A protein surface that mixes arginines with glycine, alanine and proline poses a double problem. Its charged groups need polar partners to replace the water they lose, while its small residues offer only shallow surfaces to pack against. Here such a site belongs to a MOSC domain-containing protein from an Acidimicrobiia bacterium, and the binder is an antibody Fv.

Target sequence: MAHVTGIHISEDTWPGRPHSVEEVEAIAGQGLVGDRKFGARRQISIVSTEELDEAAAKLGDAIPMGSTRRQITISEGRFTREPGSAIRLGDVVVEVAGDCSPCDEMEESVGPGARAALVQLGGVVGAIVEGGVIRVGDPVEFE

Starting Fv: VH: EVQLVESGGGLVKPGGSLKLSCTASGFTFSKSWMSWVRQTPEKRLEWVAFILWDDDNPYYPDTVKGRFTISRDNAENTLYLQMSSLKSEDTAIYYCARSTPSSLDYWGLGTTLTVSS VL: DIQMTQSPSSLSASLGGRVTITCKASQDIRDVLAWYQHKPGKGPRLLIHYVYYLLPGIPSRFSGSGSGRDYSFSISNLEPEDVATYYCLQILEDDSFGAGTKLELK

Modelled complex:
Amino acid sequence: MAHVTGIHISEDTWPGRPHSVEEVEAIAGQGLVGDRKFGARRQISIVSTEELDEAAAKLGDAIPMGSTRRQITISEGRFTREPGSAIRLGDVVVEVAGDCSPCDEMEESVGPGARAALVQLGGVVGAIVEGGVIRVGDPVEFE
Amino acid sequence: EVQLVESGGGLVKPGGSLKLSCTASGFTFSKSWMSWVRQTPEKRLEWVAFILWDDDNPYYPDTVKGRFTISRDNAENTLYLQMSSLKSEDTAIYYCARSTPSSLDYWGLGTTLTVSS
Amino acid sequence: DIQMTQSPSSLSASLGGRVTITCKASQDIRDVLAWYQHKPGKGPRLLIHYVYYLLPGIPSRFSGSGSGRDYSFSISNLEPEDVATYYCLQILEDDSFGAGTKLELK
Repeated sequence: MAHVTGIHISEDTWPGRPHSVEEVEAIAGQGLVGDRKFGARRQISIVSTEELDEAAAKLGDAIPMGSTRRQITISEGRFTREPGSAIRLGDVVVEVAGDCSPCDEMEESVGPGARAALVQLGGVVGAIVEGGVIRVGDPVEFE
Repeated sequence: EVQLVESGGGLVKPGGSLKLSCTASGFTFSKSWMSWVRQTPEKRLEWVAFILWDDDNPYYPDTVKGRFTISRDNAENTLYLQMSSLKSEDTAIYYCARSTPSSLDYWGLGTTLTVSS
Repeated sequence: DIQMTQSPSSLSASLGGRVTITCKASQDIRDVLAWYQHKPGKGPRLLIHYVYYLLPGIPSRFSGSGSGRDYSFSISNLEPEDVATYYCLQILEDDSFGAGTKLELK
């Protein structure tokens, strides 16, 4: 059963570094309180350890939690990347916008080769449609 | 069915002001993000404003920032665009559109603004 | 600001044929790209979002592809209803459109 394993928040865009928190408030239609994406259209990114393990195997090196700059890490699961699908994080519901495409800034953070290794394995981005508090340990459902 | 109906366009002199309205139906307006997009006489499409669920988070390109104000009345299912200090370059058909995290999925038919001496 | 360079500016093609329109972004737009059809007197109609995904009711003869900075949109088996102007849109940041491609039938 999938659950939240990490939450990483950054007040600043690149080169600002995310920091780990145990919980974060999610405001429907707006985003994660205290995060740089608050008020954006794509407010929340979610990555799974299952997909990251595959990416790490392709990379030939570890991918530390938080190094991909995705805000929510979940223990397992593979994402449907079609816009409009939903993911529940405890009481919070996220509408998926699509793939969280790897970029040059993410590769700079993780290391050489990471952009190619994370193609279709770097999680999804979305918007919060039902708010609440997301906590490490919360159950995750793909709806 | 989703419907978006713009109104309030007209002819205005340079330096003038005009307020556009867009009435919405067929969806939950108060839980939808909204945009204004214009089509110039050269047939170019240009984003001019974006707003989240309330008035606290408007966004604009530099070309209109400080001159245009997007707002909404969720009780009346109505989106607004207050335009001031109008220039001839603002001549366009103005569309309201519903925004999703990945697209502008429904648009109105537009209302025309002409800025001319 | 992200510039979208759309080409060609116009196309003329036969019924039943195939056309391809391209958009090149000035920077990586991470697949946050949509394609629109616009006919005079109407609002633009969303056909495809996130590069590949057709909206409900859009025929499968419309398709999209691409990644990074380079994206393509194709219409196969052209029909008279396809006469329109087509635009790409990126909404990664500060939404911007391609200049449009006017499609006409021979």

H: and L: mark the heavy and light chains, each numbered sequentially; residues without a prefix belong to the target. All structures and all shifts in binding are computed, and no experiment has checked them. Each candidate is compared with the baseline, the best design so far, which changes only when a candidate improves on it.

## Candidate 1

With L:R30→Y + L:L92→W, computed binding goes down sharply. In the baseline, L:R30 lies against S101 and C103 and hydrogen-bonds to the S101 backbone, despite the nearby positive charge of R70. L:L92 binds R42 through its own backbone. The new rings may crowd this region, but the candidate has no reliable pose to inspect.

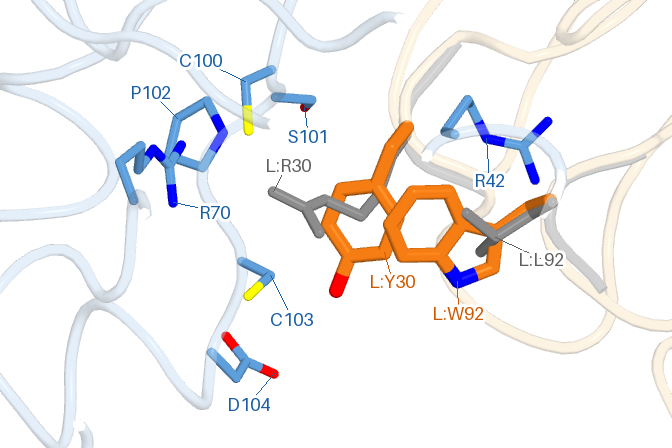
L:R30→Y + L:L92→W overlaid on the baseline pose near R42, S101 and C103, with old side chains gray, new ones orange and target residues blue. Only one of the repeated predictions is pictured each time, with dashes for its possible hydrogen bonds; the text follows the consensus of the predictions, so the two can differ.

## Candidate 2

L:L92→Y + L:D95→W also sends computed binding far down. Tryptophan cannot reproduce the salt bridge from L:D95 to R41, and position 92 again receives a ring. Either could be responsible, and the new contacts are uncertain.

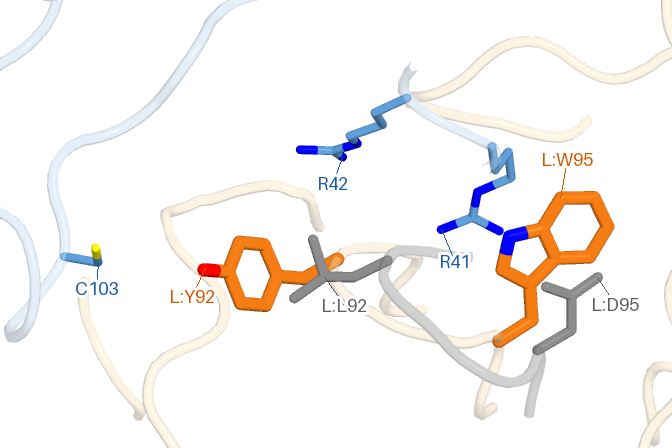
L:L92→Y + L:D95→W beside R41, R42 and C103.

## Candidate 3

H:F50→L alone brings computed binding down steeply. H:F50, in CDR-H2, rests against R41. No dependable pose emerges with leucine, but the likely lesson is that arginine's flat, charged end favors an aromatic face, which hydrophobicity alone cannot replace.

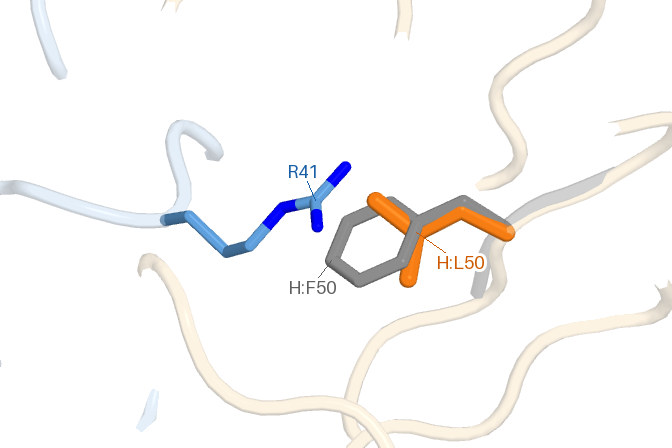
H:F50→L overlaid on the baseline pose beside R41.

## Candidate 4

Computed binding goes well down with H:L104→S + L:Y53→I, and the placement becomes uncertain. L:Y53 covers R81, E82 and P83, a stretch that branched isoleucine may fit poorly. H:L104 has no steady target contact, so any effect there is probably indirect, perhaps through the shape of CDR-H3.

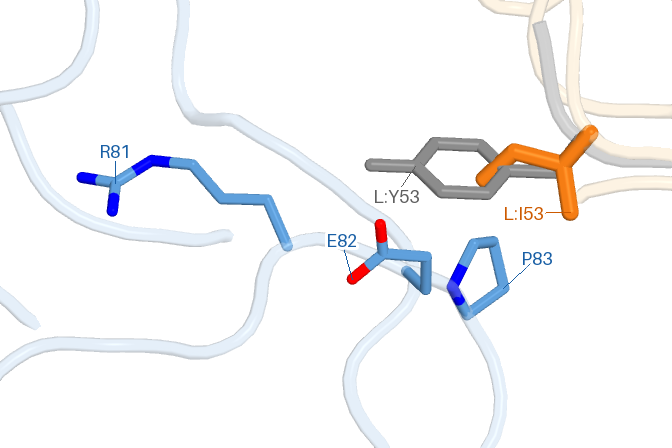
L:Y53→I beside R81, E82 and P83.

## Candidate 5

For H:F50→Q + L:Y50→Q, computed binding goes down heavily, again without a trustworthy pose. The ring against R41 disappears, as does the CDR-L2 tyrosine that spans P83 and A97 through D99 and hydrogen-bonds to the D99 backbone. Glutamine offers polarity but probably too little flat surface.

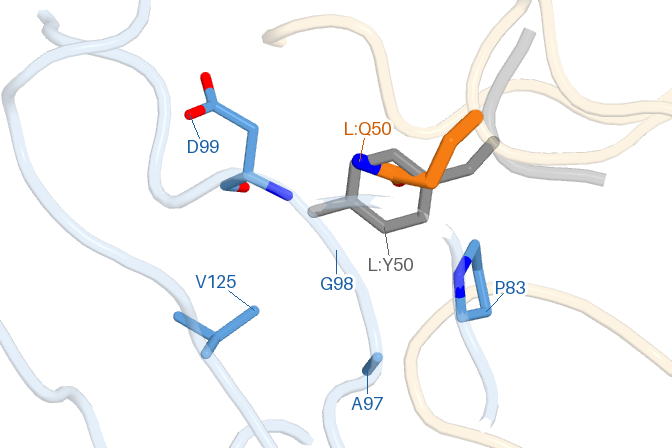
L:Y50→Q near P83, A97, G98 and D99.

## Candidate 6

H:W53→L makes computed binding go up. Tryptophan touches A28 and G29, whereas leucine keeps only G29. The contacts do not explain the gain, though a smaller side chain may settle more easily on this shallow loop. This candidate becomes the baseline.

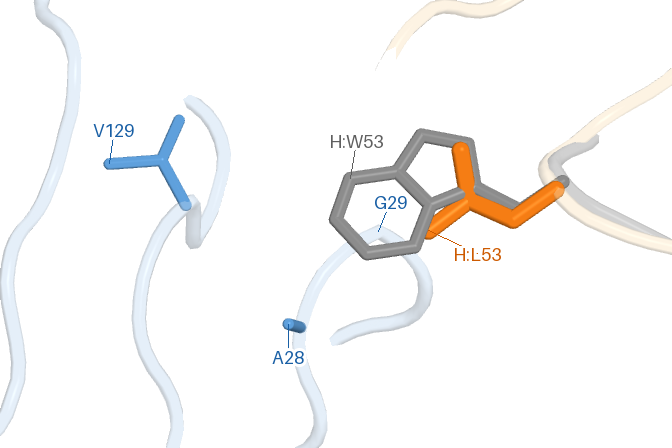
H:W53→L beside A28 and G29.

## Candidate 7

Under L:V32→D + L:H49→Y, computed binding goes a long way down. L:V32 sits against R42, and the framework residue L:H49 against P83. Aspartate near arginine looks attractive, but burying it is costly, and it adjoins the already acidic L:D31. Tyrosine may also be too large. With the pose unresolved, both explanations remain conjecture.

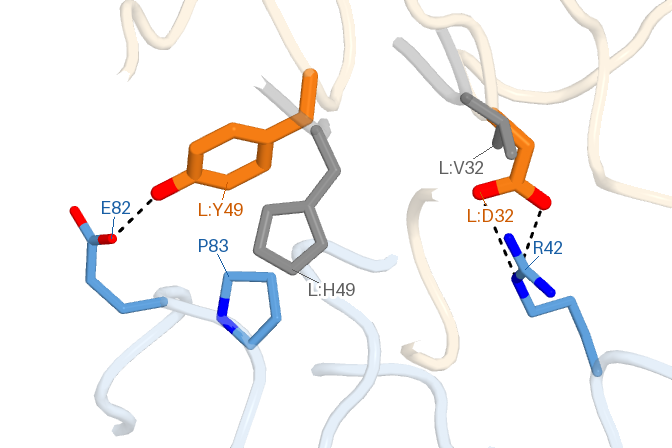
L:V32→D + L:H49→Y near R42, E82 and P83.

## Candidate 8

Computed binding goes up with H:N57→F + L:L92→N. Where H:N57 only grazes Q30, phenylalanine packs against both Q30 and F38. L:N92 retains the backbone hydrogen bond to R42. The added aromatic packing is a plausible cause, although neither substitution is tested alone. Both join the baseline.

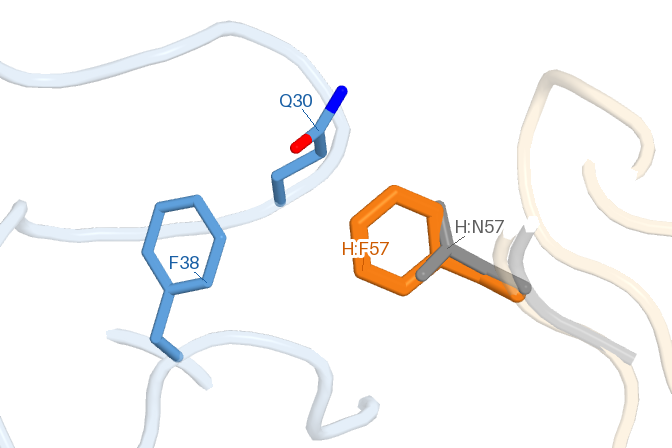
H:N57→F beside Q30 and F38.

## Candidate 9

L:R30→N + L:Y50→N drives computed binding sharply down. L:N30 still touches S101 but loses the hydrogen bonds there and the contact with C103. L:N50 keeps P83 and bonds to the A97 backbone, yet no longer covers A97 through D99. A new bond from L:N92 to R42 and relief of the L:D31–D99 charge pairing do not compensate. The shorter side chains appear to surrender too much surface.

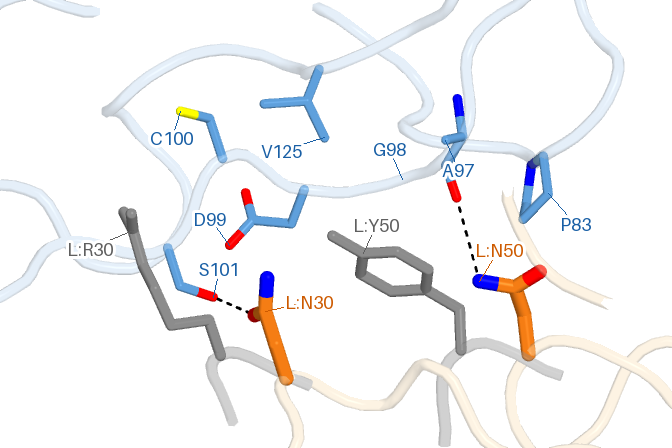
L:R30→N + L:Y50→N near P83, A97, D99 and S101.

## Candidate 10

After H:P101→Y + L:R30→W, computed binding is far down, and no convincing pose remains. H:P101 packs against A97 while its backbone bonds to R42. Tyrosine adds bulk and removes proline's constraint on CDR-H3, which could disturb that geometry. The large ring at L:30 is an equally open suspect.

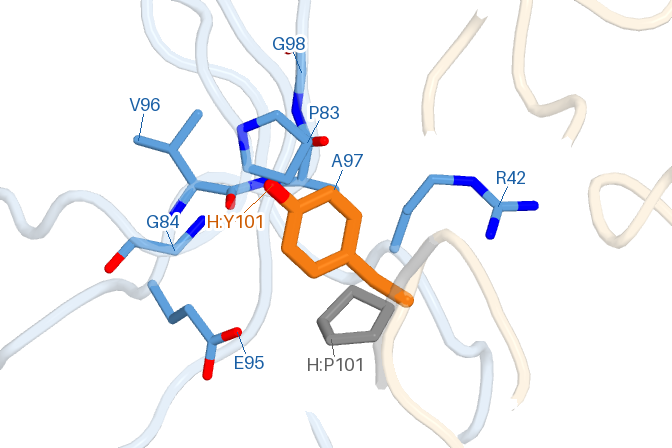
H:P101→Y overlaid on the baseline pose near R42, E95 and A97.

## Candidate 11

H:L53→V + L:V32→I takes computed binding down, though less drastically. The new residues still touch G29 and R42, respectively. Elsewhere, H:D54 gains a hydrogen bond to Q30 and H:F57 reaches G39, while L:R30 loses C103 and a bond to S101. Even conservative substitutions seem able to shift the whole interface.

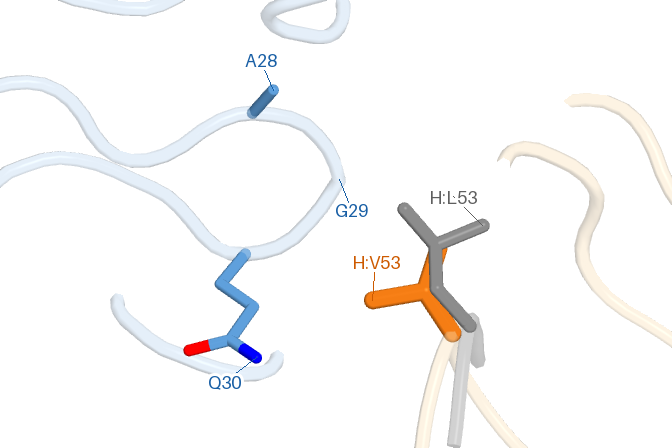
H:L53→V beside A28, G29 and Q30.

## Candidate 12

With H:S102→M + L:Y53→Q, computed binding goes down steeply and the pose cannot be trusted. H:S102 only brushes P83 and A97, but that need not mean there is room for methionine. Glutamine meanwhile removes the ring lying on E82 and P83.

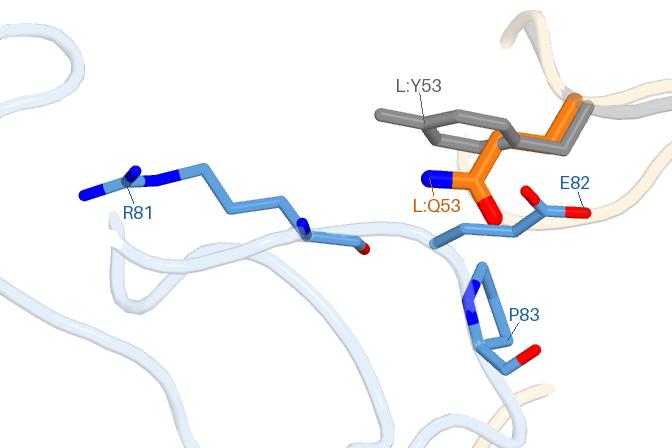
L:Y53→Q overlaid on the baseline pose beside R81, E82 and P83.

## Candidate 13

H:W33→F + H:D54→N moves computed binding up. In CDR-H1, phenylalanine keeps tryptophan's packing on G29, R41 and A127 but gives up Q43 and the hydrogen bond to the G29 backbone. Position 54 loses its charge and still hardly meets Q30. Farther away, H:F57 reaches G39, H:S102 bonds to the A97 backbone, and L:V32 leaves R42. The Fv may be seating itself better, though the credit cannot be divided. Both substitutions are carried forward.

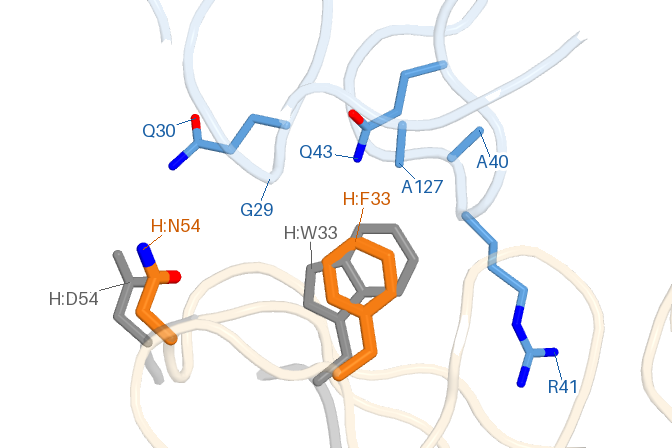
H:W33→F + H:D54→N near G29, Q30, R41 and A127.

## Candidate 14

L:I91→T leaves computed binding about level. Threonine, branched like isoleucine, preserves the packing on R41 and the backbone bond to R42, so the added polarity seems tolerated. The bond from H:S102 to A97 disappears without evident cost. The baseline stands.

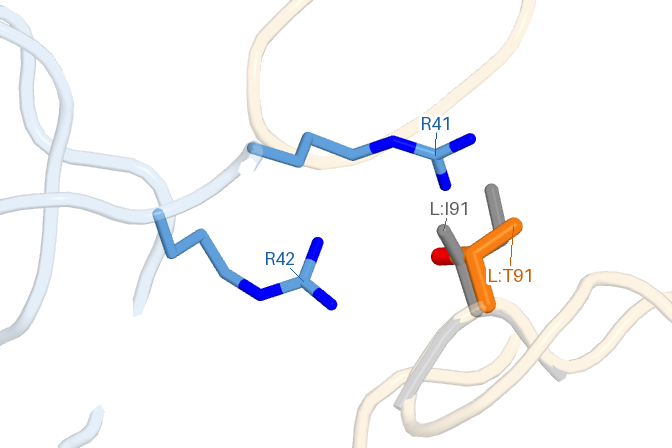
L:I91→T beside R41 and R42.

## Candidate 15

Computed binding holds roughly steady with L:R30→Q. Glutamine still packs on and hydrogen-bonds to S101, and it removes the like-charge pairing with R70. It loses C103, however, and the H:S102 bond to A97 also goes. These effects may cancel, and the substitution is not kept.

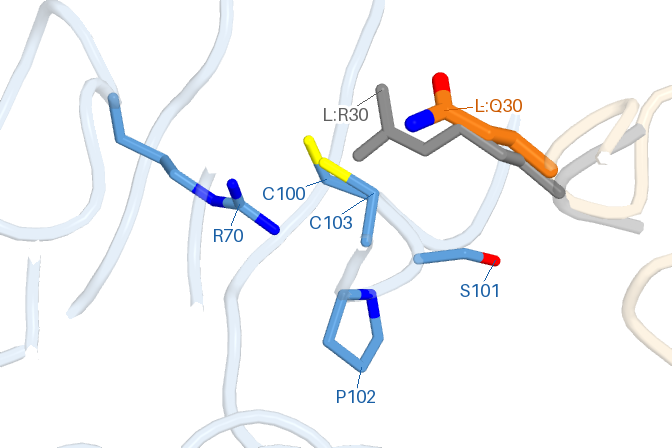
L:R30→Q near R70, S101 and C103.

## What the target asks of a binder

The best design is candidate 13, carrying H:W33→F + H:W53→L + H:D54→N + H:N57→F + L:L92→N. Its modelled interface is confident, and its computed binding is far above that of the starting Fv.

Final Fv: VH: EVQLVESGGGLVKPGGSLKLSCTASGFTFSKSFMSWVRQTPEKRLEWVAFILLNDDFPYYPDTVKGRFTISRDNAENTLYLQMSSLKSEDTAIYYCARSTPSSLDYWGLGTTLTVSS VL: DIQMTQSPSSLSASLGGRVTITCKASQDIRDVLAWYQHKPGKGPRLLIHYVYYLLPGIPSRFSGSGSGRDYSFSISNLEPEDVATYYCLQINEDDSFGAGTKLELK

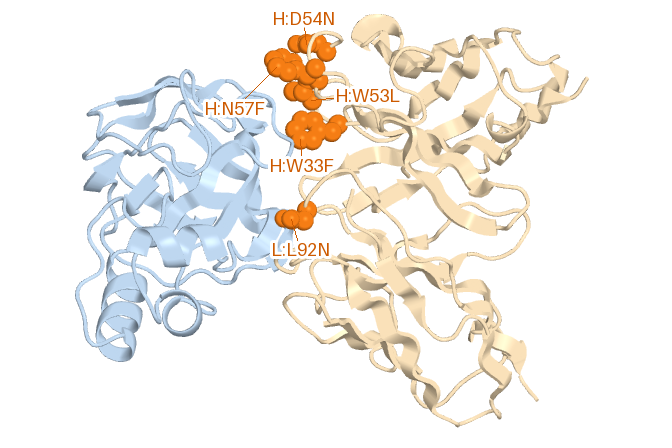
The final complex, with the target pale blue, the binder pale orange and side chains that differ from the start as orange spheres.

The predictions favor an interface built around R41 and R42. R41 is met by aromatic rings at H:33 and H:50, a carboxylate at L:95, and hydrogen bonds from H:S99 and the H:T100 backbone. The ring at H:50 has the most direct support. R42 is held by the backbones of H:P101, L:I91 and L:N92, so loop shape probably matters there, and modest polar side chains are accepted at L:91 and L:92.

On one flank, the predictions favor leucine over tryptophan at H:53 against G29, with phenylalanine at H:57 covering Q30, F38 and G39. On the other, they favor keeping the tyrosines at L:50 and L:53 over the surface around P83 and A97 through D99. At L:30, a long polar side chain that reaches S101 suffices, charged or not.

The changes to avoid are removing the rings at H:50, L:50 or L:53, adding bulk at L:30, L:92, H:101 or H:102, and replacing the acid at L:95. Apart from H:50, these cautions come from paired substitutions, so the blame on any one position remains provisional.